Designing an antibody against a DUF2218 domain

How can an antibody cover a surface that mixes positive charges, negative charges and aromatic rings? Burying a ring is usually favorable, whereas burying a charge costs energy unless a partner replaces the water around it. That is the problem posed by this site on a DUF2218 domain-containing protein from Roseobacteraceae.

Target sequence: MRADTTAQGVADTKMASRYLQQLCKHWSHKAETAFDAEKGTIVFESGESVSLKAAFDQLHVEVTTKDSAGLDPFCKVVAEHLERFGFREDFSVTWQTV

Starting antibody variable domains (Fv): VH: QVQLQESGPGLVKPSETLSLTCTVSGGSISSSLSDWGWIRQPPGKGLEWIGSIESMGFAQYNPSLKSRVTISVDTSKNQFSLKMNSMTAADTAVYYCARSGSKRKKENRRLLFGTLVYWGQGTLVTVSS VL: QSALTQPPSVSGAPGQRVAISCTGSSADVEDGDYIHWYQQLPRTAPKLLIYGNSNRASGVPDRFSGSQSGTSASLVITGLQPEDEADYFCQSYDIDDERYVFGTGTKVTVL

Folding the sequences together gives this model.
């Protein structure tokens, strides 16, 4: 059981910038977004946020929720969206203990 | 096993709003990342995707229909719904609800993403004066 | 916008081979979007037949096969059976626009 409201994830990929931009575009009409090829932020009015950074061989993801009960469900949503975009490769998000 | 069933009126007057509900059993709308979609087929014609919605309530719509379509989800009833405004005779069709493939396995990179695996039996909606 | 074009009909005698083409724009097929195939028997909902260009769905006989080359995909039925008489649709998922795109449909007639 998590007691925090922030989680960090990493996925190995050479397509990090593509998936970052796809996620930001996907939610751009439902959330406040700002992004370029290397970094992105998504902020929902309900309190959830996502921060993404594209490295050469990795995508870095940080998820923040309003309360700890919502953290794991939202992490799953974010990871599953990214993995859907990366369906052509063996791509998954690994979450780290904070 | 997941099953889907459409419900709603079979007859709608021109200019009125169609309201359809898809009831999901054998699985939960909230338990996985899946698209929950509406597809229609005019009699003797092809399939047209109307739109789909994911469990968080984010919907995507066919651009040709977007101005008059709303799809919503009610996770407490395990249902998702279609509303389509300003119906005309051209909207007469069989309406299907469907769910995308949600399974992801490492050994199968040609995943079920972007497929429609589970379909309701369909409901005929006639638009008539 | 993107469309997937299929021949309106094909026919064959029992035991013969029929092929159904599915031709898309370069954006749908050349971007590596998979083509999926559905069988629709009379008065029934479509049923997933082939996914990811060439993978048979559960329970689909191996006389059904799919392939993709360039901007075109193909569904082949060998050993045609009377119960194969149905409508067949190809479909792609446009990952960039997040849209399901169906082909125009092909009626298969068994002579």
């Amino acid at each position: 059981m998590r007691a925090d409201t922030t989680a960090q994830g990493v996925a190995d990929t050479k397509m990090a910038s593509r998936y970052l931009q796809q996620l930001c575009k996907h939610w751009s009409h439902k959330a406040e977004t700002a992004f370029d090829a290397e970094k992105g932020t998504i902020v929902f009015e309900s309190g959830e946020s996502v921060s993404l950074k594209a490295a050469f061989d990795q995508l870095h993801v940080e998820v923040t929720t309003k309360d700890s009960a919502g953290l794991d469900p939202f992490c799953k949503v974010v990871a599953e969206h990214l993995e859907r975009f990366g369906f052509r490769e063996d791509f998954s998000v690994t979450w780290q203990t904070v | 096993q997941v099953q889907l069933q459409e419900s709603g009126p079979g007859l709608v007057k021109p200019s009125e709003t169609l309201s359809l509900t898809c009831t999901v059993s054998g699985g939960s709308i909230s338990s996985s990342l899946s698209d929950w979609g509406w597809i229609r087929q005019p009699p003797g014609k092809g399939l047209e995707w109307i739109g789909s919605i994911e469990s968080m309530g984010f919907a995507q719509y066919n651009p040709s229909l977007k101005s008059r379509v709303t799809i919503s989800v009610d996770t407490s009833k395990n249902q998702f719904s279609l509303k389509m405004n300003s119906m005309t005779a051209a909207d007469t069709a069989v309406y299907y609800c469907a769910r995308s493939g949600s399974k992801r396995k490492k050994e199968n990179r040609r995943l079920l993403f972007g497929t429609l695996v589970y379909w309701g039996q369909g409901t005929l909606v006639t638009v008539s004066s | 916008q993107s469309a997937l074009t299929q021949p309106p009909s094909v026919s064959g005698a029992p035991g013969q081979r029929v092929a159904i083409s599915c031709t898309g724009s370069s954006a749908d097929v050349e971007d590596g979007d998979y083509i999926h195939w559905y069988q629709q028997l009379p008065r029934t909902a479509p049923k997933l037949l082939i996914y990811g260009n060439s993978n048979r769905a559960s329970g689909v006989p191996d006389r059904f096969s799919g392939s993709q080359s360039g901007t075109s995909a193909s569904l082949v039925i060998t050993g045609l059976q009377p119960e194969d008489e149905a409508d067949y649709f190809c479909q792609s998922y446009d990952i960039d626009d997040e849209r399901y795109v169906f082909g125009t449909g092909t009626k298969v007639t068994v002579l």

All structures and binding changes here are a model's predictions, with no experiment behind them. Numbering runs sequentially along each chain. Antibody residues are labelled heavy or light, and unlabelled residues belong to the target.

The site includes helical residues such as H26, W27, E80, H81, E83, R84 and F85, the strand residue F44, and loop residues K30 and F87 through F91. The antibody meets it with its complementarity-determining loops, or CDRs. Each round is compared with the baseline, the best design so far.

Round 1. What happens with heavy S32G and S34R in CDR-H1, together with light E30R and D31E in CDR-L1? Result: predicted affinity increases, and all four enter the baseline. Heavy G32 grazes E80, and neighboring heavy L33 gains contact with R84. Heavy position 34 makes no steady contact before or after, light position 31 loses a faint touch on R88, and light R30 sits near the like charges of R18 and R88. These contacts do not clearly explain the gain.

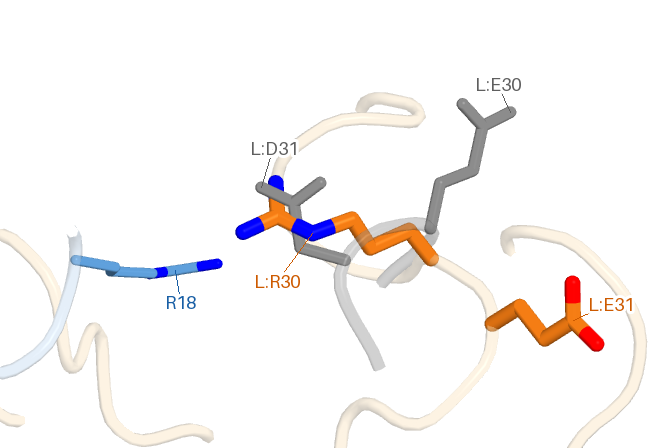
Light D31E and E30R near R18, with the old binder laid onto the new pose, old side chains gray, new ones orange and target residues blue. Each close-up shows one of several predicted models, with close polar atoms joined by dashes; a bond that most other predictions lack is treated as absent in the text.

Round 2. How does the design fare with heavy F58Y plus light G32K, D96E and E98T? Result: a large predicted loss. In the baseline, heavy F58 lies against W27 and K30, light G32 brushes R88, light D96 forms a salt bridge with R18, and light E98 hydrogen-bonds to H26. The model cannot place the variant reliably, so its contacts are unknown and no single substitution can be blamed.

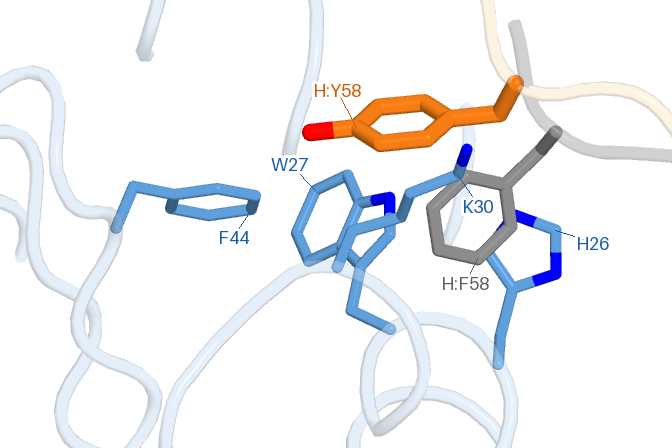
Heavy F58Y with H26, W27, K30 and F44.

Round 3. What does heavy L33M do in CDR-H1? Result: computed binding goes down. Methionine rests against E80, H81 and R84 just as leucine does, and heavy K103 even gains contacts with E83 and F87. The contacts leave the loss unexplained, though a flexible, unbranched side chain may cost more to hold in place.

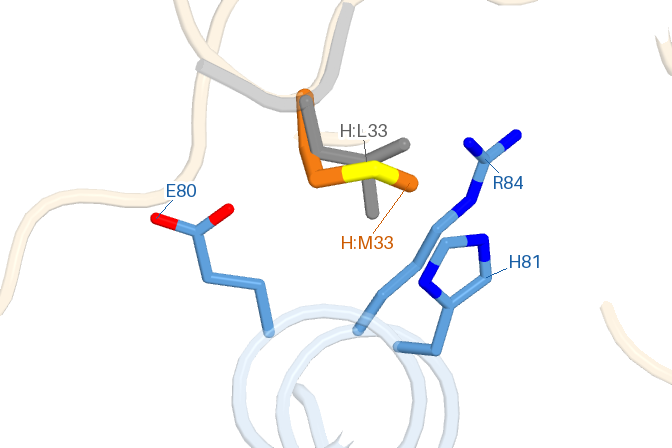
Heavy L33M with E80, H81 and R84.

Round 4. What follows from heavy S31A in CDR-H1 and heavy T115Y in CDR-H3? Result: the pair is expected to enhance affinity, and both are kept. Neither position touches the target steadily, before or after. Elsewhere, heavy R109 gains a salt bridge with D90 and heavy R110 a hydrogen bond to the R88 backbone, while light I95 loses its backbone bond with Q22. The benefit may be indirect, through the positioning of CDR-H3.

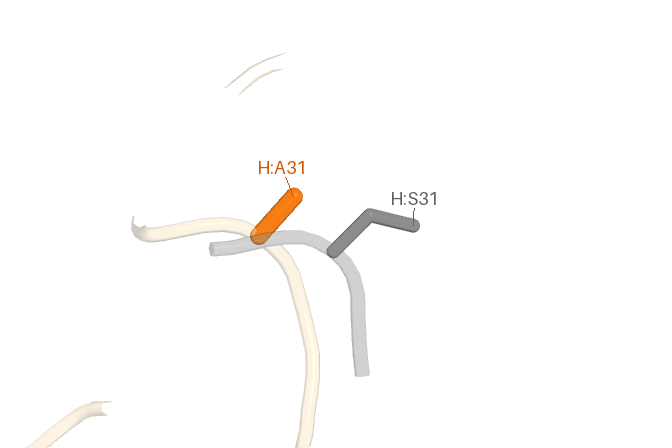
Heavy S31A, with no target residue close enough to draw.

Round 5. What is the effect of adding a hydroxyl in CDR-H3 with heavy F113Y? Result: the variant is predicted to bind more weakly. Phenylalanine lies against both R84 and F87. Tyrosine stays on R84 and hydrogen-bonds to it but leaves F87, and heavy R109 no longer rests on D90. The new bond apparently does not make up for the lost packing.

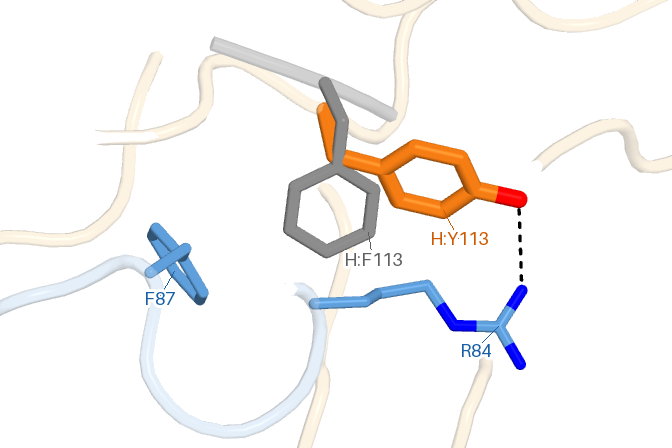
Heavy F113Y with R84 and F87.

Round 6. Does moving a side-chain branch, with heavy L33I, matter? Result: predicted affinity is about the same, and the baseline keeps leucine. Leucine contacts E80, H81 and R84, with a backbone hydrogen bond to E80. Isoleucine contacts V77 and E80, and its backbone bonds to R84. The two branched residues seem to find comparable fits along this helix.

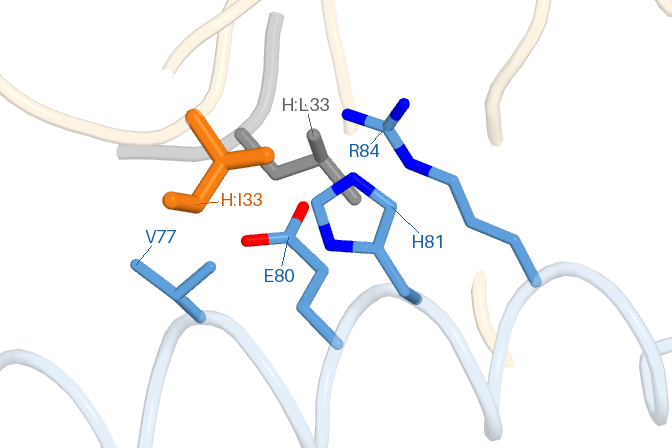
Heavy L33I with V77, E80, H81 and R84.

Round 7. How does light Y93E, a new acid in CDR-L3, perform? Result: it is expected to reduce affinity. Tyrosine only grazes R84 in this baseline, whereas glutamate forms a salt bridge with it. Meanwhile heavy R109 and R110 lose their packing on D90 and E89. R84 already has an acidic partner in heavy D35, so another may not repay the cost of shedding its water.

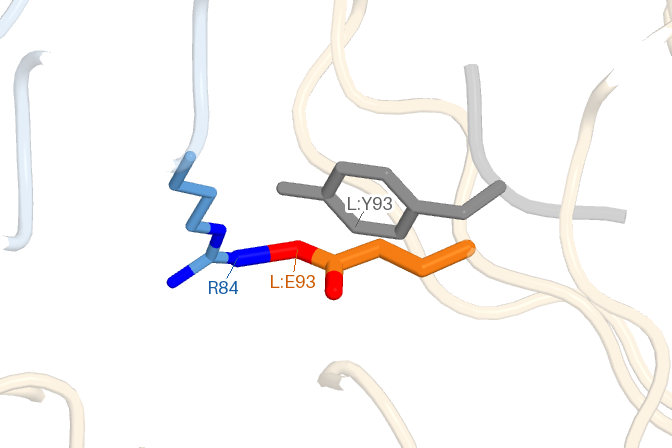
Light Y93E with R84.

Round 8. What if heavy D35G removes an acid from CDR-H1? Result: predicted affinity decreases. The aspartate's salt bridge with R84 disappears, and glycine makes no steady contact. Heavy E54 also loses its hydrogen bond to H81, and heavy R109 lets go of D90. This suggests that the aspartate both balances R84 and helps hold the wider interface in position.

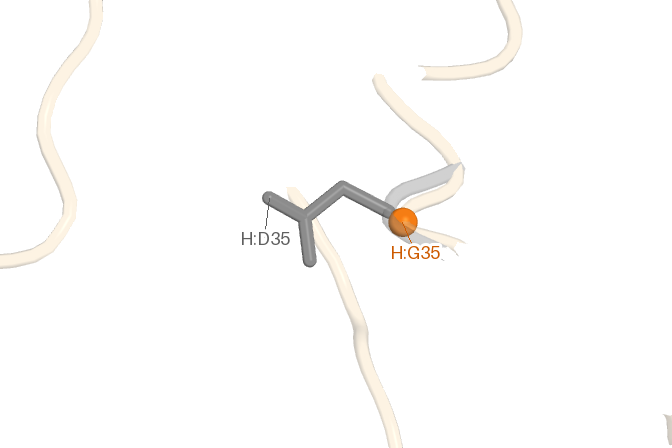
Heavy D35G, with the old binder laid onto the new pose and no target residue close enough to draw.

Round 9. What do heavy R110Y and L111Y do side by side in CDR-H3? Result: a predicted loss. Heavy R110 bonds to the R88 backbone and lies along R88 and E89, while its replacement rests on D90 instead. Heavy position 111 contacts R84 either way. Giving up the arginine's hold on this acidic loop is a plausible cause, but the two effects cannot be separated.

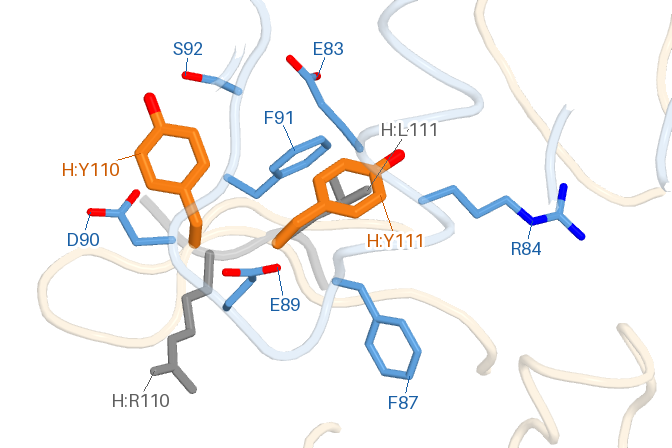
Heavy R110Y and L111Y with E83, R84, F87 and E89 through S92.

Round 10. What happens when heavy F113I swaps a ring for a branched side chain? Result: the design is predicted to bind more tightly and becomes the baseline. Isoleucine keeps the contact with F87 and gives up the one with R84, which now hydrogen-bonds to light Y93. A smaller nonpolar residue may cover F87 while leaving R84 room for polar partners. That would also fit round 5, where tyrosine stays on R84 and loses F87.

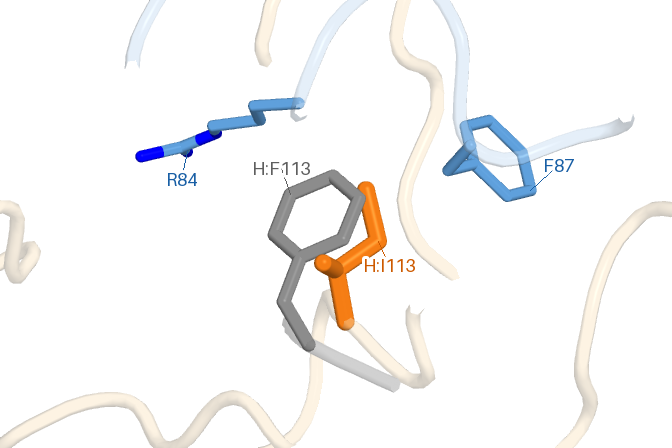
Heavy F113I with R84 and F87.

Round 11. How do heavy L33Y and light E98F fare together? Result: computed binding goes down sharply. Heavy Y33 still touches E80 but loses leucine's backbone bond and its contacts with H81 and R84. Light F98 spreads across H26, H81, R84 and F85, yet cannot make glutamate's hydrogen bond to H26. Either ring might disturb the fit, and a new salt bridge from heavy E54 to R84 evidently does not compensate.

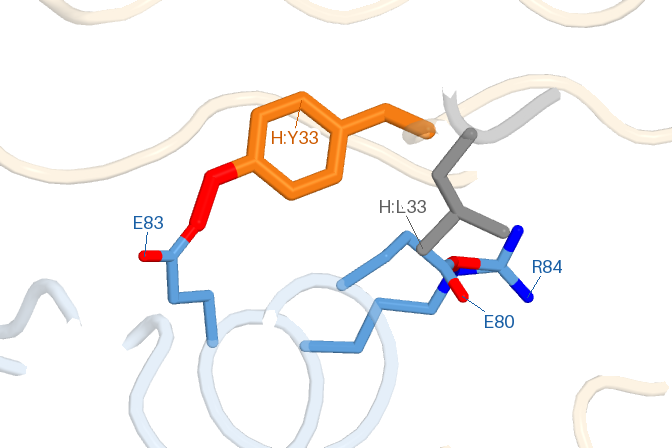
Heavy L33Y with E80, E83 and R84, the old binder laid onto the new pose.

Round 12. What comes of heavy K106T with the reversion heavy I113F? Result: the combination is expected to reduce affinity. Heavy position 106 has no steady contact in either form. Phenylalanine again lies on both R84 and F87, while heavy M56 loses F44, heavy G57 loses K30 and heavy R104 loses E83. The reversion is the likelier cause given round 10, although heavy K106T is never tested alone.

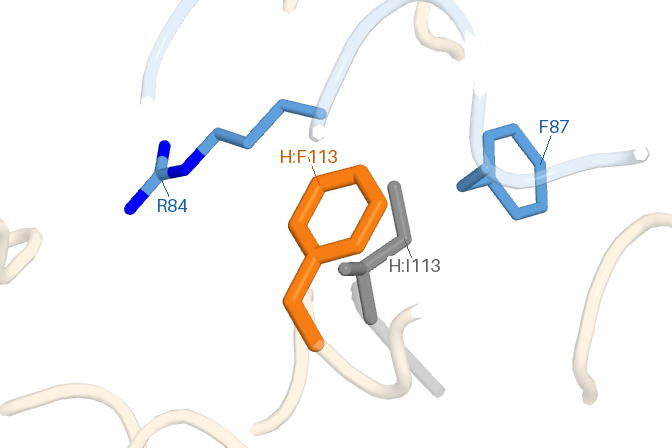
Heavy I113F with R84 and F87.

Round 13. What about heavy R110Q and L111Y with light D33G and Y93F? Result: predicted affinity falls. Heavy Q110 preserves the arginine's contacts with R88 and E89, and heavy Y111 lies on E83 and F87 as leucine does. Light G33, however, cannot form the salt bridge with R88, and light F93 touches R84 without a hydrogen bond. Depriving these target arginines of polar partners may account for the loss.

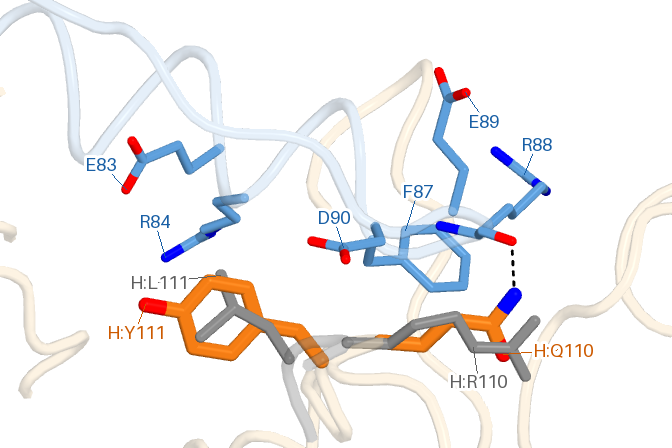
Heavy R110Q and L111Y with E83, R84 and F87 through D90.

Round 14. How does CDR-H3 respond to heavy R104K and R109G? Result: this variant is predicted to bind more weakly. Heavy R104 forms a salt bridge with E83 and heavy R109 rests against D90, but neither replacement touches the target steadily. Heavy L33 also loses its backbone bond to E80. Lysine keeps the charge without keeping the bridge, perhaps because it lacks arginine's reach and broad hydrogen-bonding tip.

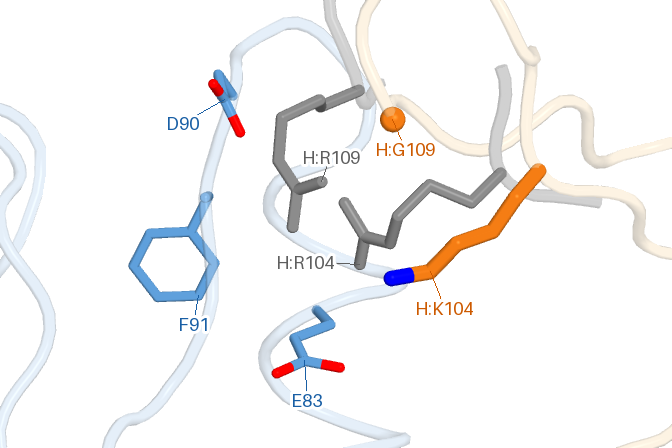
Heavy R104K and R109G with E83, D90 and F91.

Round 15. What is the outcome of heavy N108S and I113F with light V29I and R30E? Result: computed binding goes down. Light E30 turns a like-charge encounter with R88 into a salt bridge, and light D96 pairs with R18. Heavy position 108 still only brushes D90, and light position 29 stays clear of the target. Heavy F113 returns to R84, and light Y93 loses its bond there. Better charge matching does not rescue this combination, though its separate effect is unknown.

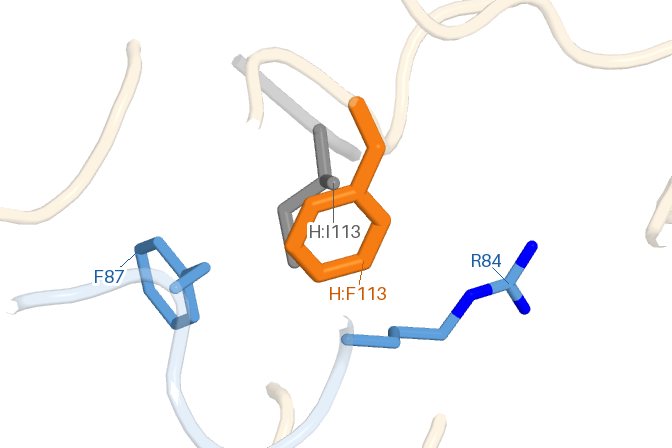
Heavy I113F with R84 and F87.

Round 16. What does heavy E54S do in CDR-H2? Result: a large predicted loss. Glutamate hydrogen-bonds to H26 and H81, while serine has no steady target contact. The backbone bond from heavy G57 to K30 also goes. Serine is polar, but it is uncharged and probably too short to span the histidines. Because this substitution stands alone, it points directly to heavy E54 as an anchor.

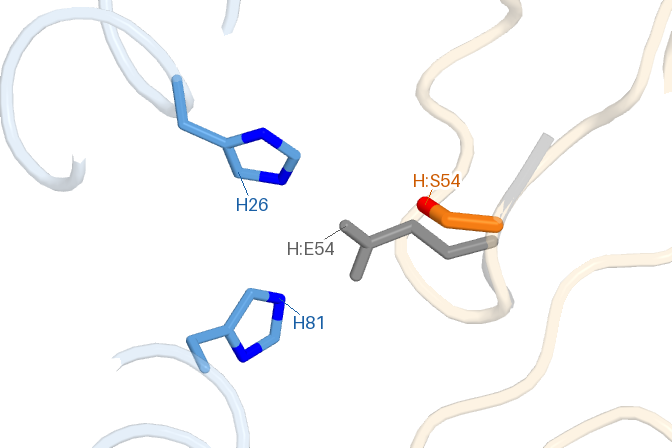
Heavy E54S with H26 and H81.

Round 17. What follows from pairing heavy K103G with heavy I113F? Result: predicted affinity decreases. Neither residue at heavy position 103 contacts the target steadily. Phenylalanine adds R84 to its contact with F87, and light Y93 again loses its hydrogen bond to R84. Heavy R110 gains a salt bridge with D90 as heavy R109 loses contact there. The pattern fits crowding near R84, although the glycine may contribute.

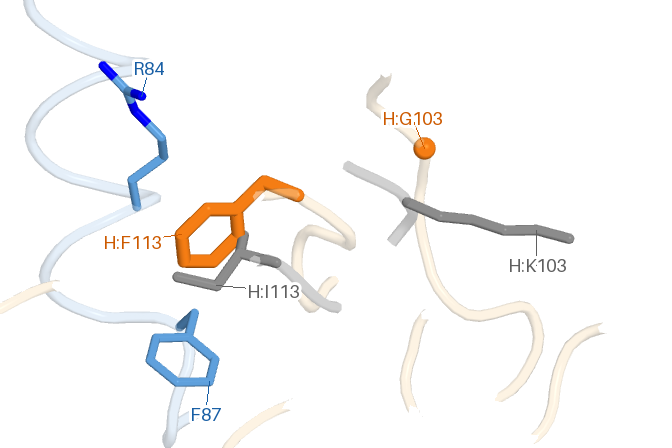
Heavy I113F and K103G with R84 and F87.

Round 18. How does heavy I113Y combine with light I95L in CDR-L3? Result: the pair is expected to reduce affinity greatly. As in round 5, tyrosine leaves F87 and hydrogen-bonds to R84. Light L95 retains F85 and F87 but loses isoleucine's contact with R84. Earlier rounds make the tyrosine a likely contributor, while the leucine's share remains uncertain.

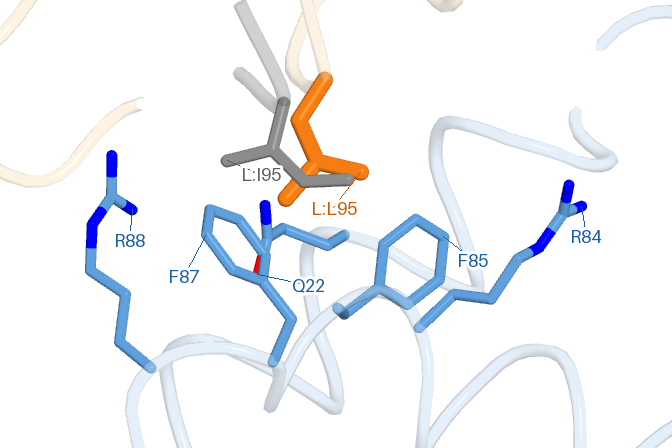
Light I95L with Q22, R84, F85, F87 and R88.

The best design overall is the one from round 10, with a confidently modelled interface and a large predicted gain over the start. It carries heavy S31A, S32G, S34R, F113I and T115Y, plus light E30R and D31E.

Final sequences: VH: QVQLQESGPGLVKPSETLSLTCTVSGGSISAGLRDWGWIRQPPGKGLEWIGSIESMGFAQYNPSLKSRVTISVDTSKNQFSLKMNSMTAADTAVYYCARSGSKRKKENRRLLIGYLVYWGQGTLVTVSS VL: QSALTQPPSVSGAPGQRVAISCTGSSADVREGDYIHWYQQLPRTAPKLLIYGNSNRASGVPDRFSGSQSGTSASLVITGLQPEDEADYFCQSYDIDDERYVFGTGTKVTVL

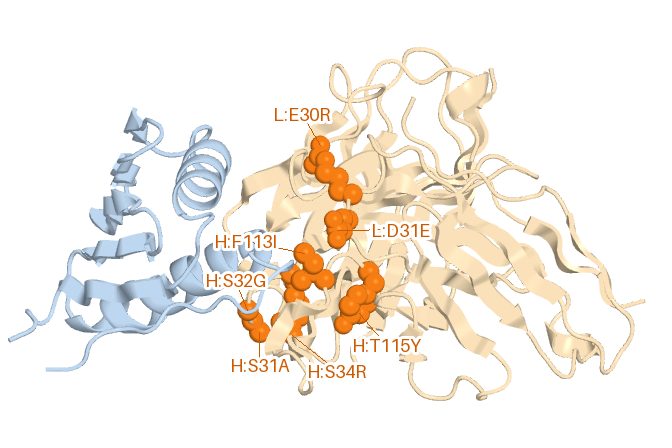
The final complex, with the target pale blue, the binder pale orange and side chains that differ from the start as orange spheres.

What does this target want from a binder? The predictions favor well-placed polar partners for its histidines and arginines. Single substitutions support glutamate at heavy 54 for H26 and H81, aspartate at heavy 35 for R84, and tyrosine over glutamate at light 93. They also favor compact, branched nonpolar residues: isoleucine at heavy 113 against F87, and leucine or isoleucine at heavy 33 beside E80.

Combined substitutions give less certain support for keeping light D33 opposite R88, light E98 at H26, heavy F58 against W27 and K30, and light I95 against F85 and F87. The same holds for the arginines at heavy 104, 109 and 110, which face E83 and the loop from R88 to D90.

The predictions argue against aromatic rings at heavy 113, methionine at heavy 33, and removing the acids at heavy 35 and 54. They also caution against judging a substitution by one new hydrogen bond or salt bridge, since such bonds repeatedly appear in designs whose computed binding goes down.